Stepwise editing of a minibinder against FliW

The target was the flagellar assembly factor FliW from Eubacteriales.

Target sequence: MIIESRHFGYIEIPEEEIIRFPYGLYGFEDIKEYVLLGKVGDDNPFMWLHAVHNPDVCFVVIDPFVFKKDYSPSINEEVLHKLEVEDPTDIRFLSIVVIPQDMYKMTANLQGPIVINAKKNIAMQVILDDEKYTTRHYILEEMKKGA

Starting binder sequence: SKEKFDELLELIQEAIKDGKSPEEIIEIFFDFVNATPEQQKEIRKFVKSFLEEIQKVAFEISSSSGVSSKETERQEEAGALLLALMFAYLRLSQ

Here is the predicted structure of the unmutated complex.
Amino acid sequence: MIIESRHFGYIEIPEEEIIRFPYGLYGFEDIKEYVLLGKVGDDNPFMWLHAVHNPDVCFVVIDPFVFKKDYSPSINEEVLHKLEVEDPTDIRFLSIVVIPQDMYKMTANLQGPIVINAKKNIAMQVILDDEKYTTRHYILEEMKKGA
Amino acid sequence: SKEKFDELLELIQEAIKDGKSPEEIIEIFFDFVNATPEQQKEIRKFVKSFLEEIQKVAFEISSSSGVSSKETERQEEAGALLLALMFAYLRLSQ
Repeated sequence: MIIESRHFGYIEIPEEEIIRFPYGLYGFEDIKEYVLLGKVGDDNPFMWLHAVHNPDVCFVVIDPFVFKKDYSPSINEEVLHKLEVEDPTDIRFLSIVVIPQDMYKMTANLQGPIVINAKKNIAMQVILDDEKYTTRHYILEEMKKGA
Repeated sequence: SKEKFDELLELIQEAIKDGKSPEEIIEIFFDFVNATPEQQKEIRKFVKSFLEEIQKVAFEISSSSGVSSKETERQEEAGALLLALMFAYLRLSQ
């Protein structure tokens, strides 16, 4: 199918690459279909989570394990059921990134990761009950801790 | 190591503060990590790609806020370069 993007123009996307968000994202609950965009063959850790039907709705996301190897999100049985997870090895995590004008202060939301069943392309945002994680982890500080 | 990470971060931040060019900062990075010619080529490709993607987002943020100064743009460019090089360092350390 073809989607319209304010950032990328018109993009042709295979329908099987569409990720369903039955509950949407926090603040965007009525948007249920996204696609994950990135450069093929590029080692850049940042990707774009783009709404299929909303040209202006796009989030910068990152694999949190790239900068925080000890990230240990606990996913409860209710979430596994909602995502139709049969094999835990199909689970993937993404963190929404906020890019301020001062890029040294770039943050990732480690408290509210996007949890994806990569086999079925179903995802939801999960709020973790773990005091270690906040919505504003400075990525540079986390890199330093794990260096 | 954490000490090496801090040392590199401080070197890059000092180079930015001293007004060194992006090329000078990249050369400081290459010297620090003792990059081979092949690694230098790969790192330059990565940095270019990183800066192109991040600067698209930063440009849109500046445009929507309605005011952009040359100092703000310089800070964004320096910060993006710093982030790119620290991600490159993590890739080399794996």

All structures and outcomes described here were computed, and no affinity was measured.

In step 1, binder Ser49 was changed to Phe, and predicted binding became weaker. The serine, in helix 3, had formed a hydrogen bond with target Asp42. A phenyl ring cannot make that bond and may have been too bulky for the site, but the edited binder could not be placed reliably, so the cause was uncertain. The starting design remained the template, the best design so far and the basis for the next edit.

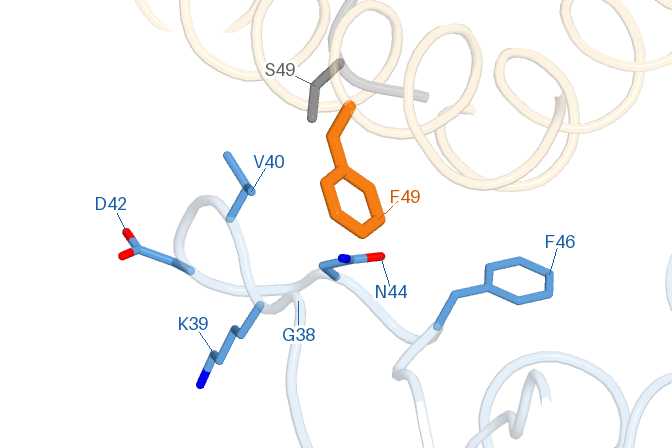
Binder Ser49 to Phe near target Val40, Asp42 and Asn44, with the old side chain in gray, the new one in orange and target residues in blue. These views use one predicted model apiece and draw its polar contacts as dashes; the discussion ignores those that don't recur across predictions.

Step 2 changed Glu53 to Phe, one turn along the same binder helix, and made predicted binding much stronger. The glutamate had only grazed target Lys39, Asn44 and Trp48, whereas the phenylalanine settled against target Phe46, Trp48 and Val60. This nonpolar patch probably suited an aromatic ring far better than a carboxylate, which is costly to remove from water. Although binder Ile54 lost contact with target Phe46, and binder Leu83 with target Met106, this design became the template.

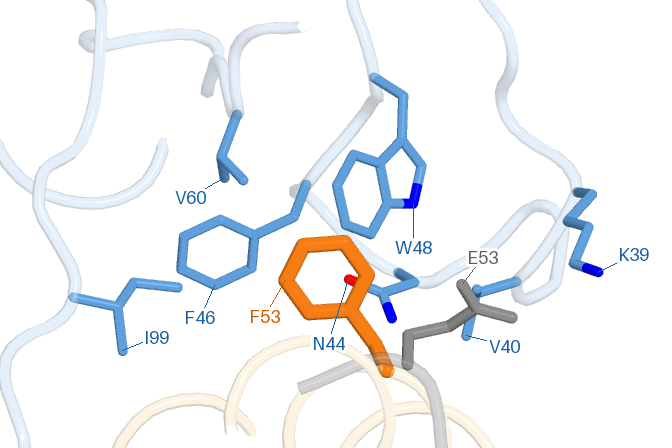
Binder Glu53 to Phe, with target Lys39, Asn44, Phe46, Trp48 and Val60.

Step 3, Phe87 to Val in binder helix 4, left predicted binding much weaker. The ring had reached target Pro45, Phe46, Ile62, Val66, Ile139 and Met143, of which valine retained only Met143. Valine is also hydrophobic, so the loss suggested that this pocket needed a side chain large enough to fill it. The template kept Phe87.

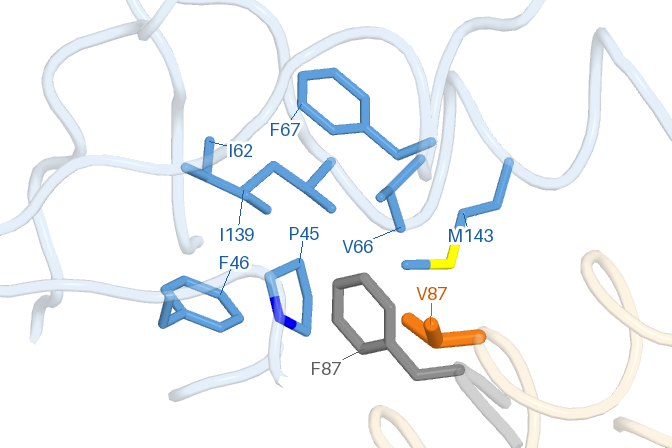
Binder Phe87 to Val, with target Pro45, Phe46, Ile62, Val66, Ile139 and Met143.

In step 4, binder Arg91 to Glu made no appreciable difference to predicted binding. The arginine, in helix 4, had formed a salt bridge with target Asp43, while the glutamate found no lasting partner. The bridge apparently contributed little, as is common when water competes for both charges, though a new hydrogen bond from binder Gln13 to target Tyr104 may have offset its loss. The edit was not kept.

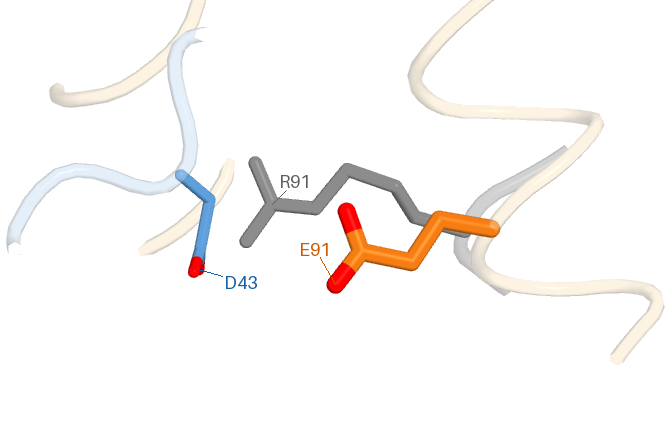
Binder Arg91 to Glu beside target Asp43.

Step 5 combined Lys2 to Glu, Ser49 to Gly and Arg91 to Lys in the binder, and predicted binding stayed about the same. In helix 1, position 2 exchanged a backbone hydrogen bond with target Ala147 for contact with target Lys144. Position 49, only marginally engaged in this template, remained so as glycine, and Lys91 preserved the positive charge and the salt bridge to target Asp43. None of these edits entered the template at this step.

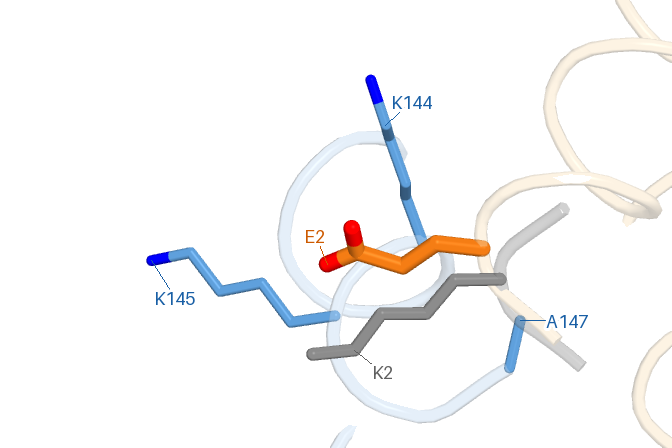
Binder Lys2 to Glu, with target Lys144, Lys145 and Ala147.

Shortening binder Glu76 to Asp in step 6 also left predicted binding essentially unchanged. Both acidic side chains reached from helix 4 only to the fringes of target Gln101 and Met103, so there was probably little to gain or lose. The template stayed as it was.

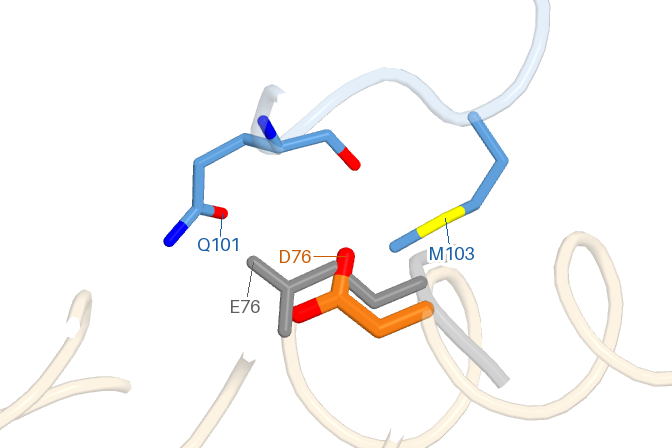
Binder Glu76 to Asp near target Gln101 and Met103.

Step 7 changed binder Leu9 to Ala, Ile54 to Val and Glu76 to Asn, giving weaker predicted binding. Position 9 had no consistent target contact before or after, Val54 still met target Met103, and Asn76 came to rest against that methionine too. These contacts did not explain the decline. Trimming two hydrophobic side chains may have loosened the binder's own packing, but no single edit could be blamed, and all were dropped.

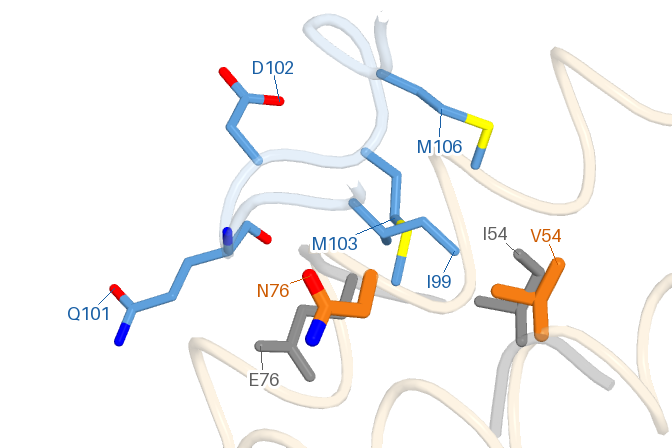
Binder Glu76 to Asn and Ile54 to Val, with target Gln101, Met103 and Met106.

With binder Phe50 changed to Thr in step 8, predicted binding grew stronger. The phenylalanine in helix 3 had leaned on target Phe46, and the smaller threonine lay against target Pro45 instead. Binder Ile54 also regained target Phe46, and binder Leu83 regained target Met106. Removing a bulky ring one turn from binder Phe53 may have let the surrounding side chains seat more closely. Thr50 joined the template.

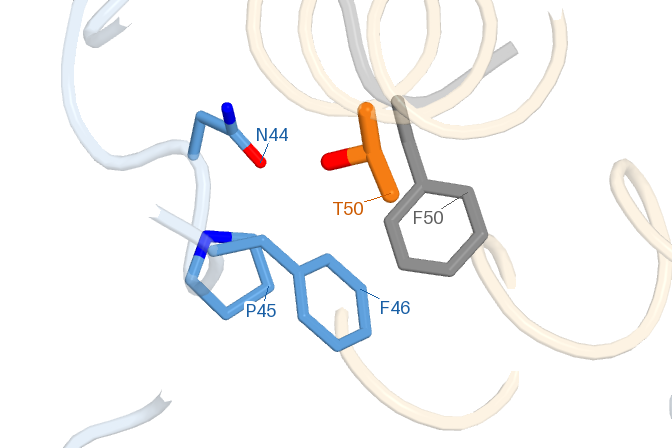
Binder Phe50 to Thr, with target Asn44, Pro45 and Phe46.

Step 9 paired binder Lys2 to Glu with Leu90 to Tyr, and predicted binding was stronger again. Near the end of helix 4, the leucine had contacted target Phe67 and Met143. Tyrosine kept both, extended to target Val66 and Gly146, and hydrogen-bonded to the backbone of target Lys69, as a ring with a polar tip can. Binder Glu2 lay against target Lys144 and Lys145, placing a negative charge beside positive ones. Since Glu2 had been part of the neutral combination in step 5, tyrosine seemed the likelier contributor, but neither edit was tested alone. Both were carried forward.

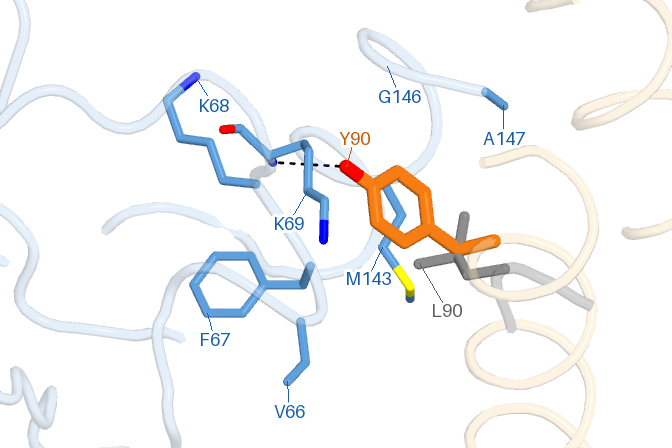
Binder Leu90 to Tyr, with target Val66, Phe67, Lys69, Met143 and Gly146.

In step 10, binder Phe53 to Ile produced far weaker predicted binding. In this template the ring spanned target Asn44, Phe46, Met47, Trp48 and Val60, but isoleucine reached only Asn44 and Phe46. Together with step 2, this suggested that the site rewarded the reach and flat face of an aromatic ring, and that hydrophobicity alone was insufficient. Phe53 was retained.

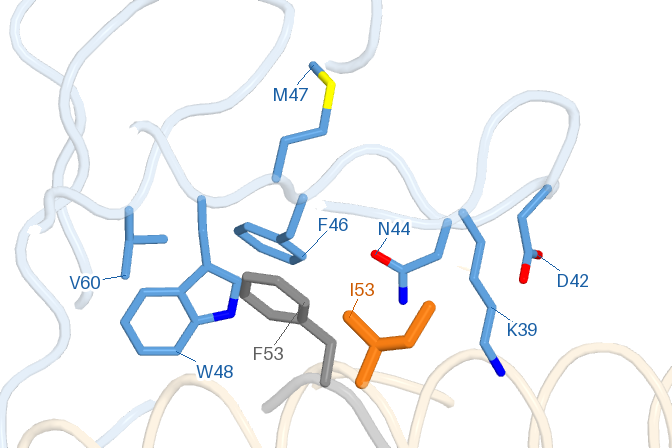
Binder Phe53 to Ile, with target Asn44, Phe46, Met47, Trp48 and Val60.

Step 11 introduced Ser49 to Ala and Lys56 to Glu in binder helix 3, with little effect on predicted binding. Alanine gave up the hydrogen bond to target Asp42 but stayed against target Asn44. Position 56 lost its hydrogen bond to the backbone of target His7 and contacted target Phe8. Neither bond therefore appeared essential, and the template was left alone.

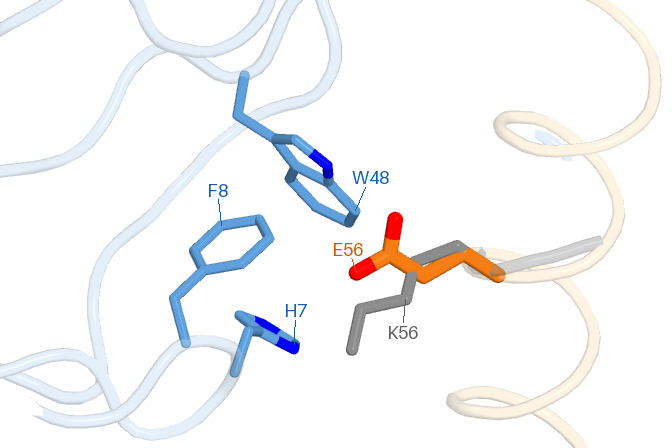
Binder Lys56 to Glu near target His7, Phe8 and Trp48.

After binder Phe46 to Gln and Leu83 to Val in step 12, predicted binding was about level with the template. Gln46, in helix 3, still met target Asp43 but no longer Pro45. Val83, in helix 4, kept target Met103 and traded Leu140 for Met106, one nonpolar partner for another. Losses and gains may have balanced, and the pair was not adopted.

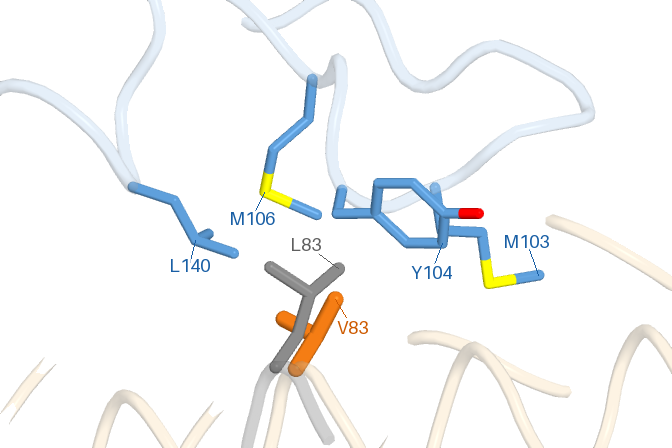
Binder Leu83 to Val, with target Met103, Tyr104, Met106 and Leu140.

Step 13 changed binder Val57 to Ala, Glu76 to Met and Phe87 to Glu, and predicted binding became much weaker. Ala57 held on to target Trp48 but lost Ile99, while Met76 made fuller contact with target Gln101 and Met103. Glu87 retained only target Met143, losing Pro45, Phe46, Ile62 and Ile139. Replacing the ring with a charge at this hydrophobic pocket was a plausible main cause, given step 3, although the edits were not separated. All were discarded.

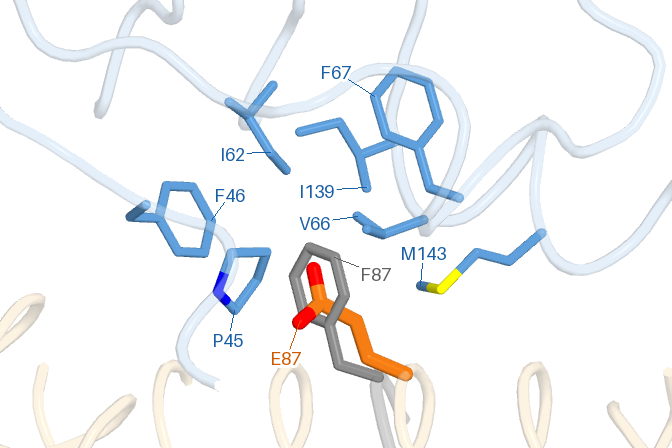
Binder Phe87 to Glu, with target Pro45, Phe46, Ile62, Ile139 and Met143.

In step 14, binder Glu2 to Asp, Ile54 to Arg and Leu82 to Ile together weakened predicted binding. The shorter Asp2 reached target Lys144 but not Lys145, and Ile82 preserved contact with target Tyr104. Arg54 stayed beside target Met103 and hydrogen-bonded to the backbone of target Gln101, but lost target Phe46. A charged group may have been a poor fit among these nonpolar residues, though its share of the effect was unknown. The template did not change.

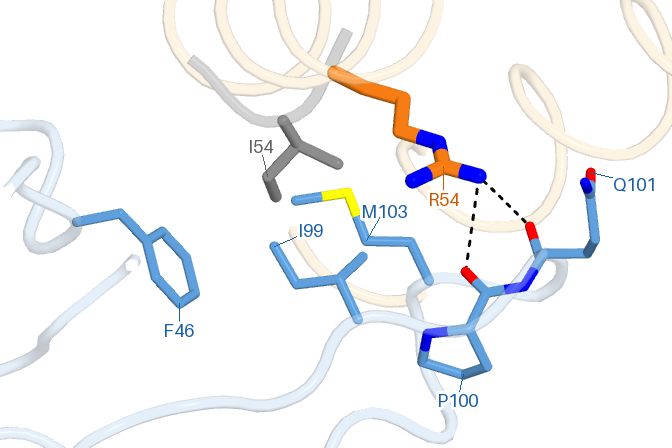
Binder Ile54 to Arg, with target Phe46, Ile99, Gln101 and Met103.

Step 15, Ala58 to Val in binder helix 3, did not noticeably shift predicted binding. Like the alanine, the valine merely brushed target Met103, so the extra bulk seemed to add no useful contact surface. The edit was set aside.

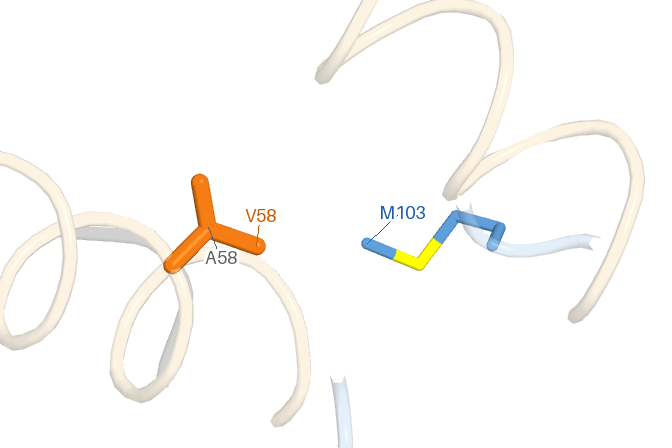
Binder Ala58 to Val beside target Met103.

Changing Gln13 to Lys in binder helix 1 in step 16 gave similar predicted binding. The glutamine had both rested against target Tyr104 and hydrogen-bonded to it. Lysine kept the contact without the bond, which suggested that the bond was worth little. The template kept Gln13.

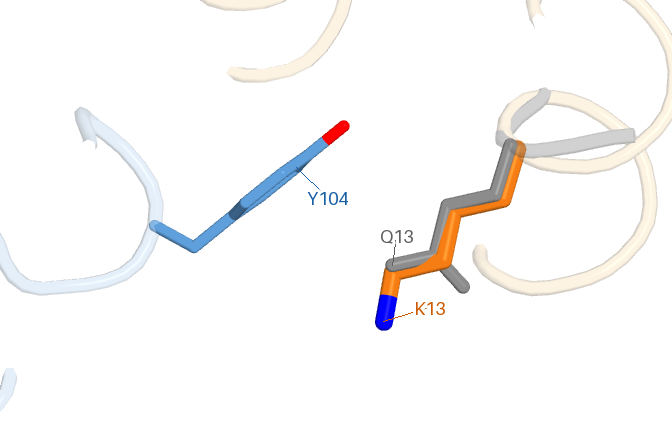
Binder Gln13 to Lys beside target Tyr104.

Step 17 combined binder Phe5 to Trp, Gln55 to Met and Leu83 to Val, and predicted binding was stronger. In helix 1, tryptophan kept the phenylalanine's contacts with target Leu140, Met143 and Lys144 and lost Ala147. It also reached target Tyr104 and formed a hydrogen bond with it, consistent with the larger indole ring and its NH group. Position 55 made no persistent target contact in either form, and Val83 met target Met103 and Leu140 as leucine had. Nearby, binder Leu9 took over from Gln13 against target Tyr104, and binder Glu76 and Ala80 engaged target Met103. The contacts pointed to Trp5 as a likely contributor, but no variant isolated it. All three edits were kept.

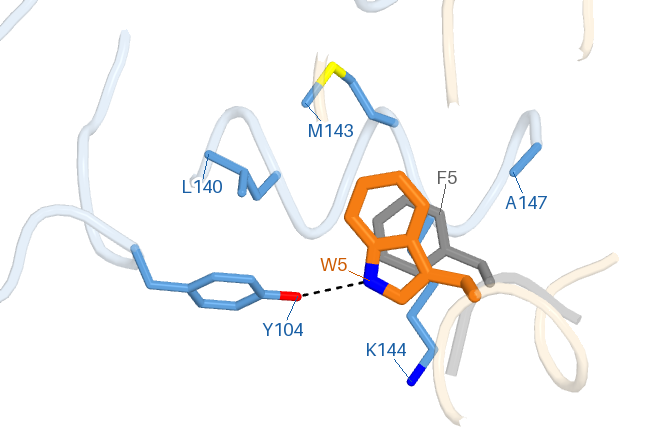
Binder Phe5 to Trp, with target Tyr104, Leu140, Met143, Lys144 and Ala147.

The design from step 17 was the best overall, with much stronger predicted binding than the start and a confidently modelled interface. It carried Lys2 to Glu, Phe5 to Trp, Phe50 to Thr, Glu53 to Phe, Gln55 to Met, Leu83 to Val and Leu90 to Tyr.

Final binder sequence: SEEKWDELLELIQEAIKDGKSPEEIIEIFFDFVNATPEQQKEIRKFVKSTLEFIMKVAFEISSSSGVSSKETERQEEAGALLVALMFAYYRLSQ

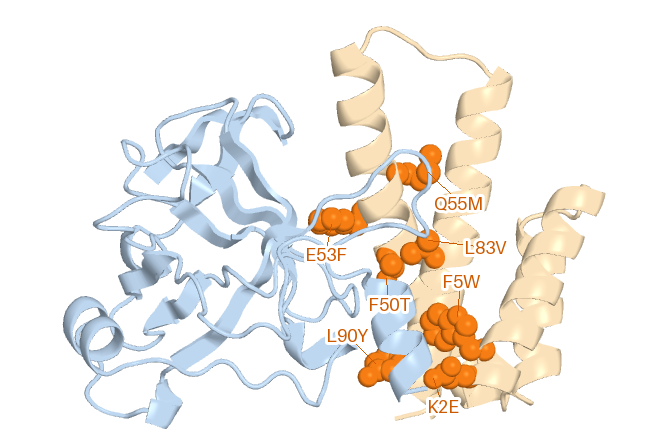
The whole final complex, with the target in pale blue, the binder in pale orange and the side chains that differ from the start as orange spheres.

Overall, the predictions favored a binder that set large aromatic side chains into the hydrophobic patches of FliW. The clearest anchors were binder Phe53, against target Phe46, Met47, Trp48 and Val60, and binder Phe87, against target Pro45, Phe46, Ile139 and Met143. Combined edits also supported aromatic residues with a polar group at binder position 90, as Tyr beside target Phe67 and Met143, and position 5, as Trp beside target Tyr104 and Leu140. Around these anchors, the favored binder had a small threonine at 50, aliphatic residues at 54, 57 and 83, and a glutamate at 2 facing target Lys144 and Lys145. The polar contacts of binder positions 13, 49, 56 and 91 appeared dispensable. The predictions argued against smaller aliphatic or acidic residues at binder positions 53 and 87, against phenylalanine at 49 or 50 and, less certainly, against a charged residue at 54.